# A nanobody against cyanobacterial S-adenosylmethionine decarboxylase

The starting design is a 126-residue nanobody that lays its CDR2 and CDR3 loops across a helix of the target, S-adenosylmethionine decarboxylase from Cyanophyceae. Every structure and binding outcome here is computed, and none has been measured. Both chains are numbered sequentially, not by an antibody scheme.

Target sequence: MNIYQCNLSKVRSRDRIVTFLNRLCSEILDMKMYGEPLLERFGQNRPINTGYTIVQLVETSSIVAHFSELNNSVYLEIFSCKPYDPNIVSDFCCNYFEAETVEQYFLERK

Starting nanobody: QVQLVESGGGLVQAGDSLRLSCAASGRPLGNDLLGWFRQALGKEREFVAVIRWKVGITYYTDSVKGRFTISRDNAKNTVYLQMNSLKPEDTAVYYCARAGPEGLVFNFTPENVDYWGQGTQVTVSS

The target helix runs through N87 to N95, flanked by a strand carrying E100 to V102 and a second helix carrying E27 and I28. The nanobody's CDR2 covers the strand side, with R52 and K54 forming salt bridges to target D91 and E100. CDR3 reaches toward the second helix, and CDR1 contributes a hydrogen bond to target N95. Mutations are always in the nanobody, and each mutant is built on and compared with the current lead, the best design so far.

## Both sides of the helix

F106L+T109R changes two CDR3 residues: F106 rests on target I28 and I88, while T109 has no lasting contact. Predicted affinity is higher, and both mutations are carried forward. L106 touches only I88, and R109 stays clear of the target. Nanobody L104 now meets target N95, while N31 loses its hydrogen bond there. A smaller side chain at 106 may let the loop settle, but neither mutation is isolated.

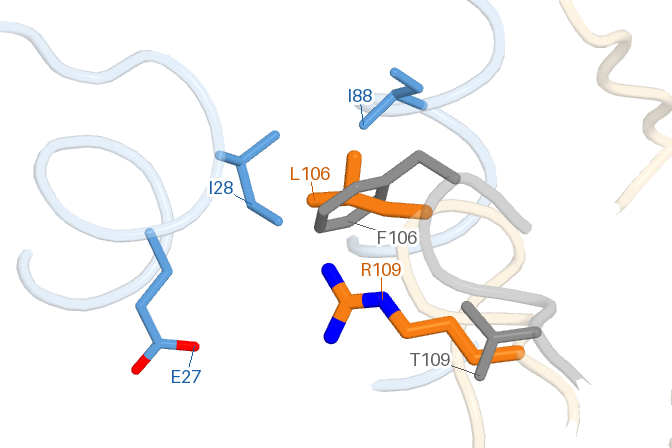
F106L+T109R near target E27, I28 and I88, with old side chains gray, new ones orange and target residues blue. Here and below, any dashes link polar atoms that lie close in one sampled model; the description keeps to bonds found in a majority of the models.

I57L alters a CDR2 residue nestled among target N87, S90, D91 and V102. The mutant is expected to be a weaker binder. Leucine loses the N87 contact, suggesting that isoleucine's shape fills this spot better despite their equal size.

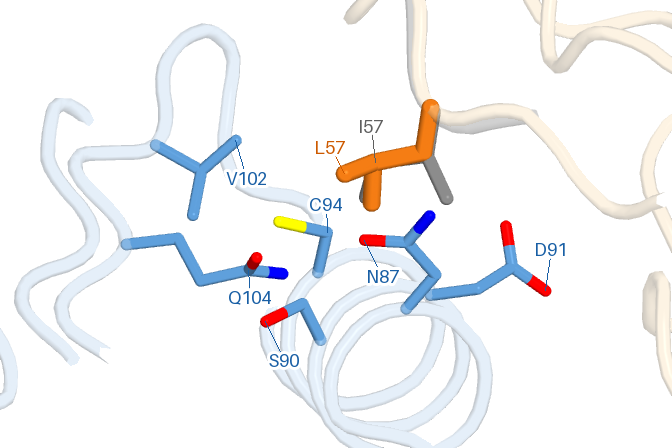
I57L beside target N87, S90, D91 and V102.

R52Q+P101Y replaces the arginine paired with target D91 and the CDR3 proline whose backbone hydrogen-bonds to target N95. Predicted affinity is far lower, and no reliable binding pose emerges. Glutamine cannot supply the charge, and tyrosine may reshape the loop; either could be responsible.

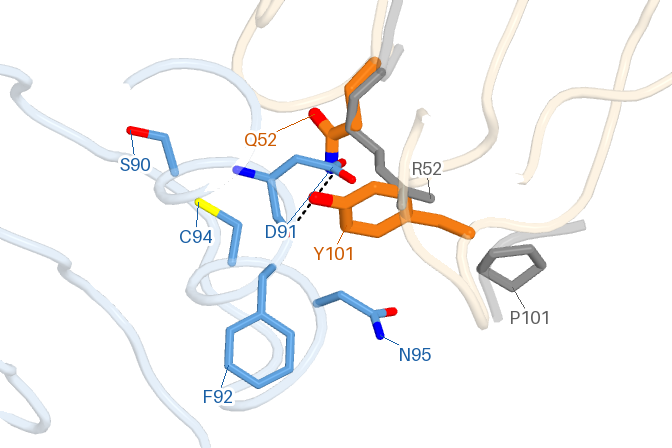
R52Q+P101Y with target D91, F92 and N95.

## CDR2 and the neighboring strand

V55I+L106F enlarges a valine lying against target C94 and E100 and restores phenylalanine in place of the leucine on target I88. This is a poorer predicted binder. I55 touches only C94. F106 regains target I28, nanobody N31 again bonds to target N95, and L104 leaves it. The return of the starting contacts hints that position 106 influences how CDR3 sits, though I55 may share the cost.

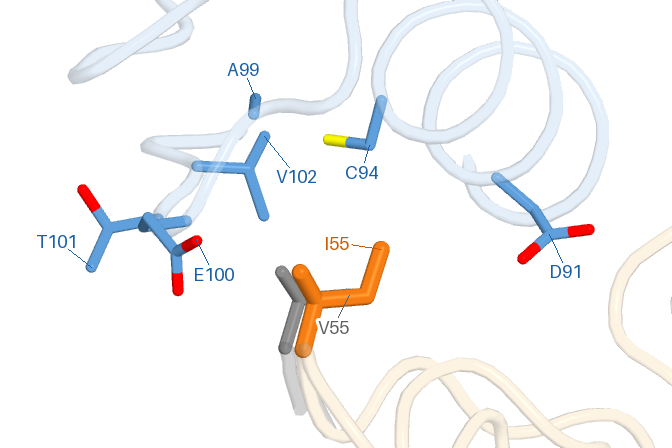
V55I near target C94, E100 and T101.

In N31T+K54F, the outgoing asparagine only grazes target N95, and the lysine lies against target E100. The pair is expected to reduce affinity. T31 makes no stable contact. F54 still meets E100, but an aromatic ring probably suits that acidic neighbor less well than a positive charge.

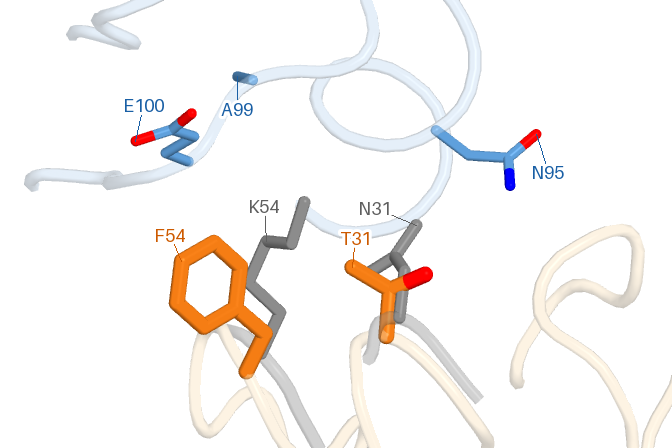
N31T+K54F near target N95, A99 and E100.

R52I changes only the salt-bridge partner of target D91. The mutant is expected to be a much weaker binder, and it cannot be placed on the target with confidence. With this mutation isolated, arginine looks like an anchor: isoleucine has neither the reach nor the charge to pair with the aspartate.

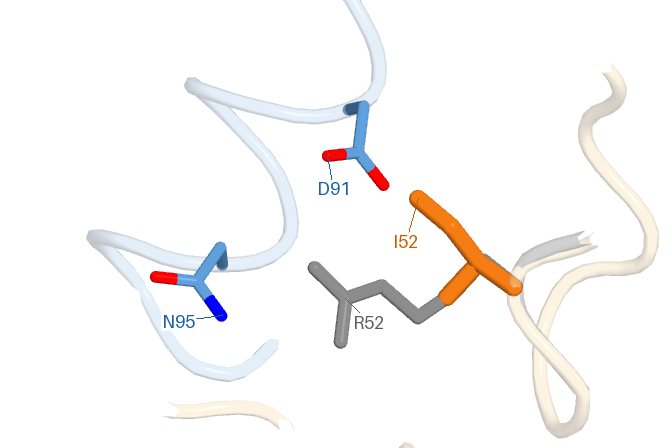
R52I laid onto the earlier design's pose, with target D91 and N95.

V55T+Y59A modifies the valine on target C94 and E100 and the tyrosine on target I88. Predicted affinity is lower. T55 just brushes E100 and A59 loses touch with the target, although nanobody V105 now reaches I88. Both mutations remove nonpolar surface, which plausibly explains the decline.

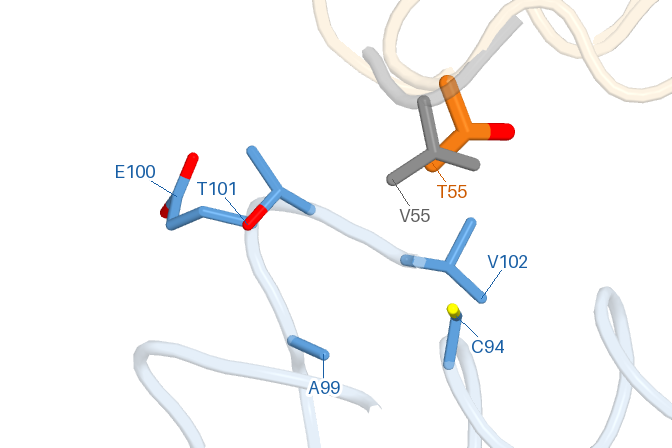
V55T near target C94, E100 and V102.

R52P+I57V exchanges the arginine on target D91 and the isoleucine spanning target N87, S90, D91 and V102. The result is a far poorer predicted binder with no dependable pose. Losing arginine is likely enough, as with R52I, though proline's backbone constraint and valine's shorter reach may add to the damage.

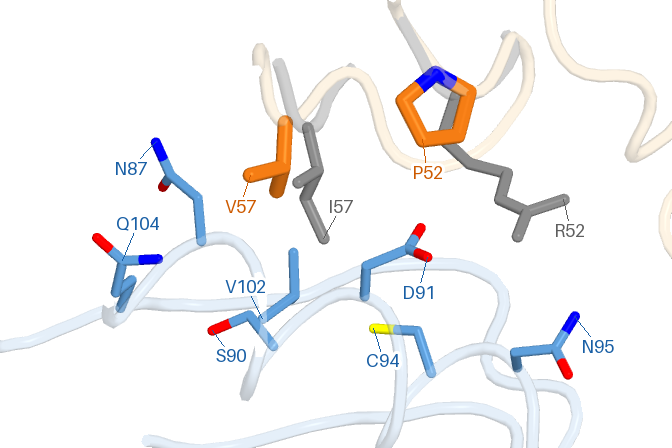
R52P+I57V laid onto the earlier design's pose, with target N87, S90, D91 and V102.

V55L lengthens the side chain resting on target C94 and E100. This mutation is expected to enhance affinity, and the mutant becomes the current lead. L55 keeps C94 and reaches target T101, while nanobody K54 stops packing against E100. Leucine branches farther from the backbone than valine, isoleucine or threonine, which may help it span the gap between helix and strand.

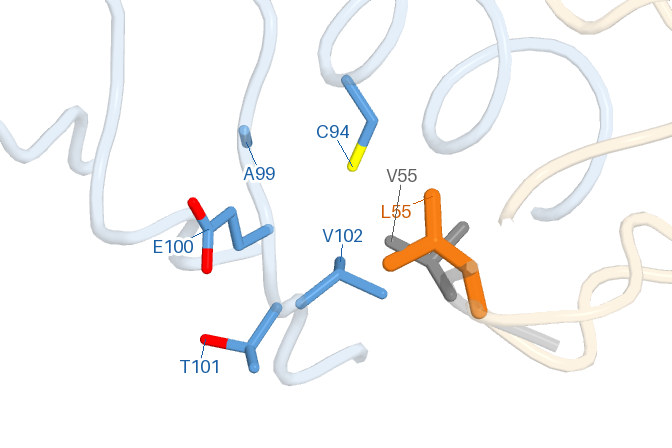
V55L with target C94, E100 and T101.

## The middle of the helix

K54R+V105L swaps the lysine salt-bridged to target E100 and the CDR3 valine that lies on target D91 and bonds to it through the backbone. Predicted affinity is about the same, so the current lead stands. R54 lies against target E100 and hydrogen-bonds to the backbone of A99 and E100, while L105 preserves valine's contacts. Each mutation conserves the original chemistry, which may explain the tolerance.

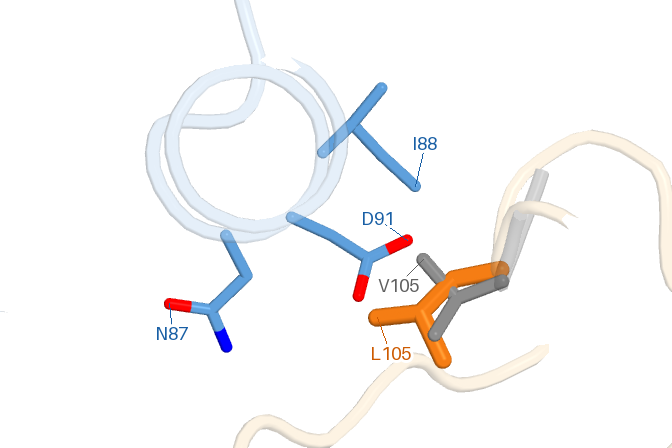
V105L beside target N87, I88 and D91.

V105I adds a carbon to the same valine on target D91. The mutant is expected to bind about as well as the current lead and is not kept. Isoleucine retains the D91 contacts and also reaches target I88, but that extra packing apparently adds little here.

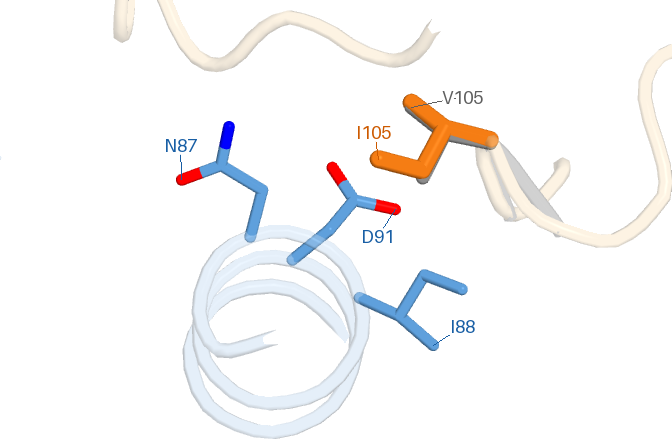
V105I with target N87, I88 and D91.

V105I+R109N repeats that change over target D91 and replaces an arginine that has no steady partner. Predicted affinity is again essentially level, and neither mutation is adopted. I105 reaches target I88 as before, and N109 remains out of contact. Set beside V105I alone, this suggests that the charge at 109 matters little.

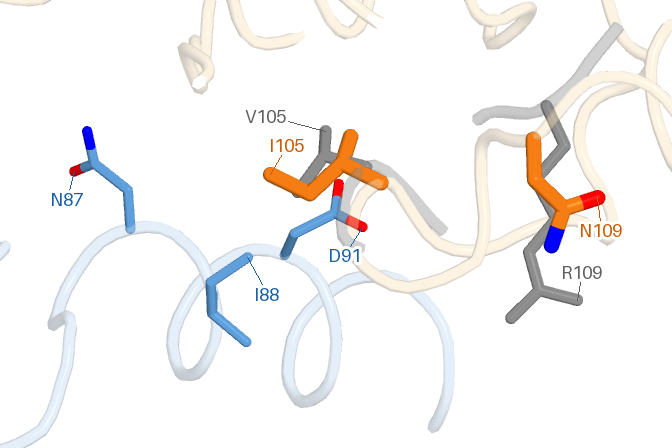
V105I+R109N with target N87, I88 and D91.

## CDR3 around target F92 and N95

L55I+L104K replaces two leucines, the first on target C94 and T101, the second on target F92 and N95. The mutant is expected to be a far weaker binder. I55 loses T101. K104 forms a salt bridge with target E27 but comes close to the like-charged R23. Despite new contacts from nanobody N31 and K54, the backbone bonds from P101 and V105 disappear, as does I57's contact with target D91. The lysine may pull CDR3 out of place.

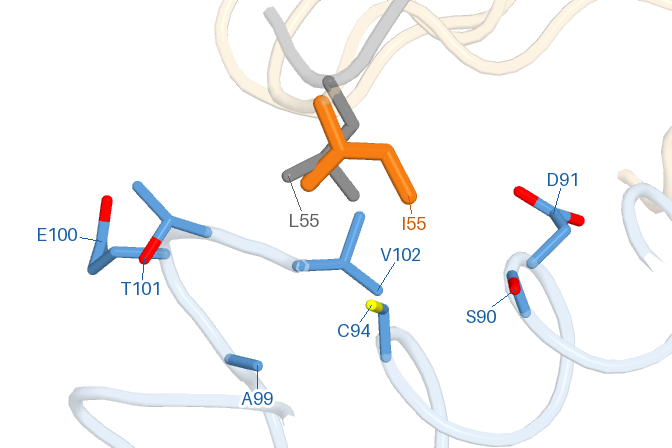
L55I near target C94, E100 and T101.

E102H+L104H changes a glutamate whose backbone bonds to target N95, along with the leucine on target F92 and N95. Predicted affinity is much lower. H102 hardly reaches N95, and L55 loses target T101. H104, however, touches target I28, D91 and F92 and bonds to the backbone of I88 and F92. Burying a polar ring may cost more than those contacts repay, though the mutations cannot be separated.

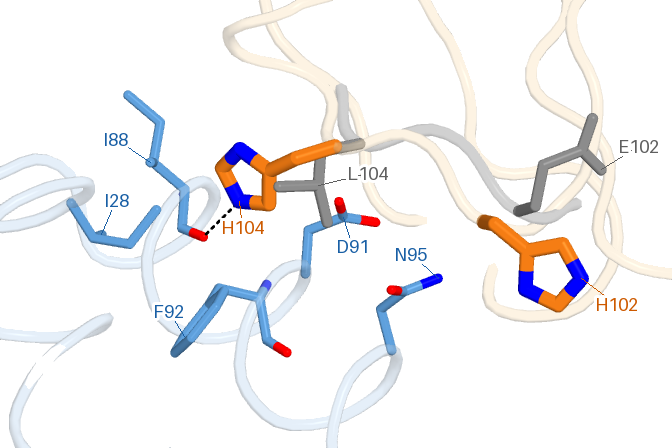
E102H+L104H among target I28, I88, D91, F92 and N95.

I57V+L104I shortens the residue on target N87, S90 and D91 and reshapes the one on target F92 and N95. Together they are expected to reduce affinity sharply. The pose shifts: V57 retains only D91, and I104 moves to target E27 and I28. Some contacts form elsewhere, but nanobody T58 and V105 lose their backbone bonds to the helix. Both mutations stay nonpolar, so shape is the likely problem.

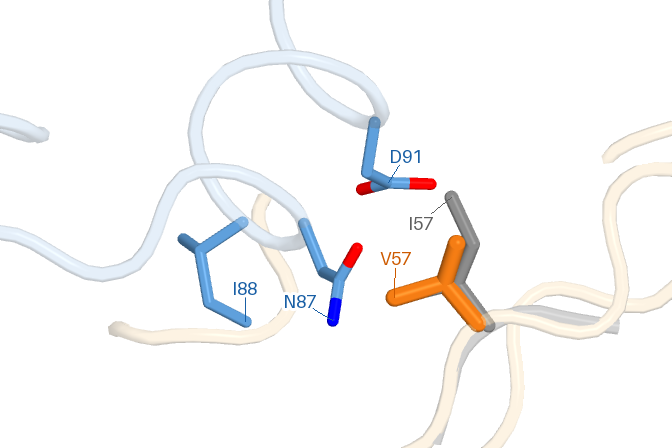
I57V near target N87, I88 and D91, with the old binder laid onto the new pose.

E102D shortens the acidic residue whose backbone bonds to target N95. Predicted affinity is practically unchanged, and the current lead remains. Aspartate makes the same bond, as is reasonable for a main-chain contact.

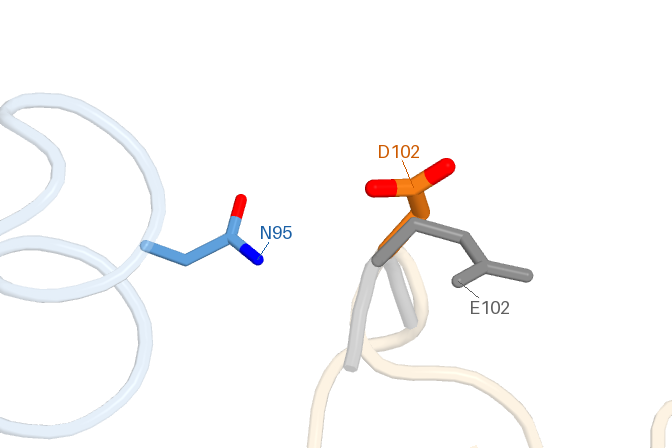
E102D beside target N95.

P101S+L104Q puts polar residues in place of the proline bonded to target N95 and the leucine on target F92 and N95. This mutant is a poorer predicted binder. S101 preserves the backbone bond, but Q104 leaves F92 to hydrogen-bond with target E27, and L55 trades target T101 for E100. Lost nonpolar packing or a more flexible loop could account for the result.

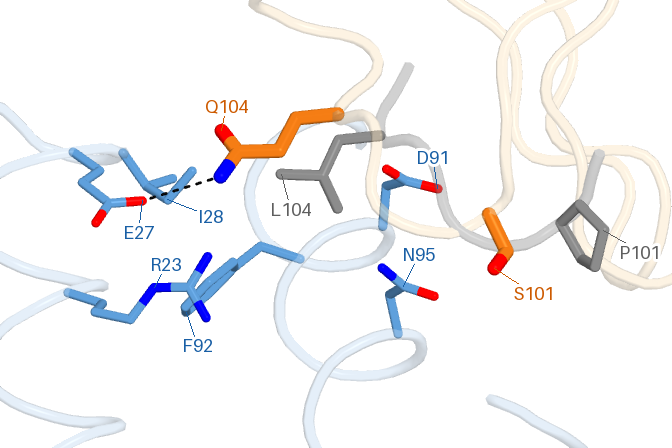
P101S+L104Q near target E27, F92 and N95.

G103V+V105I adds a side chain to a glycine that skims target D91 and N95 and enlarges the valine on D91. The mutant is expected to be a stronger binder and becomes the current lead. I105 again adds target I88, while V103 has no persistent contact. Since V105I alone is neutral, the gain seems to require G103V, perhaps in combination with it. The contacts do not explain this; valine may stiffen the loop.

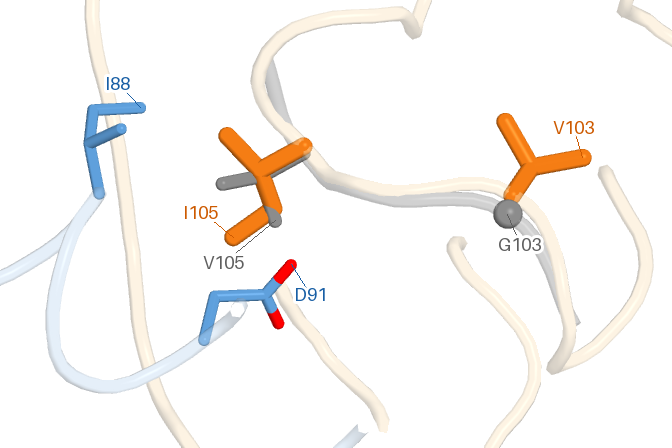
G103V+V105I with target I88 and D91.

## What the target asks of a binder

The best design carries V55L+G103V+V105I+F106L+T109R. Its interface is modelled with confidence, and its predicted affinity is far higher than that of the starting nanobody.

Final nanobody: QVQLVESGGGLVQAGDSLRLSCAASGRPLGNDLLGWFRQALGKEREFVAVIRWKLGITYYTDSVKGRFTISRDNAKNTVYLQMNSLKPEDTAVYYCARAGPEVLILNFRPENVDYWGQGTQVTVSS

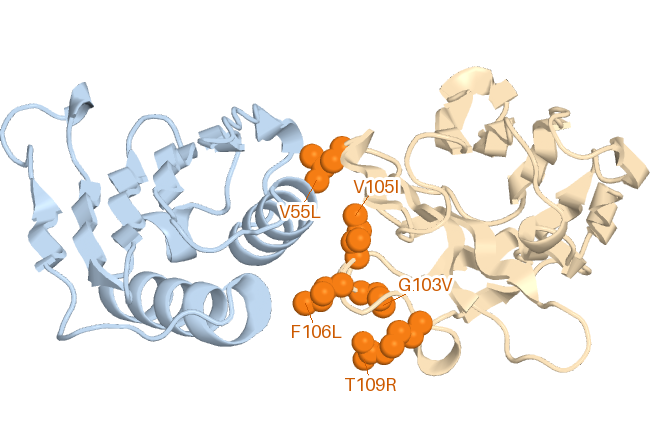
The final complex, with the target pale blue, the binder pale orange and side chains that differ from the start as orange spheres.

The predictions favor a binder centered on target D91, with arginine at nanobody position 52 as its partner and a positive residue at 54 facing target E100. Around these charges, they favor closely fitted nonpolar side chains: leucine at 55 between target C94 and T101, isoleucine at 57 across target N87 to V102, and leucine at 104 on target F92. Nanobody Y59, I105 and L106 together cover target I88.

Backbone hydrogen bonds from nanobody positions 58, 101 and 105 to target N87, N95 and D91 appear worth preserving, and valine at 103 is favored alongside I105. Positions 102, 105 and 109 tolerate some variation. The predictions argue against removing R52, reshaping I57 or trimming the nonpolar surface of CDR2. They also disfavor replacing L104, including with polar residues that reach target E27, although every such mutant carries a second mutation.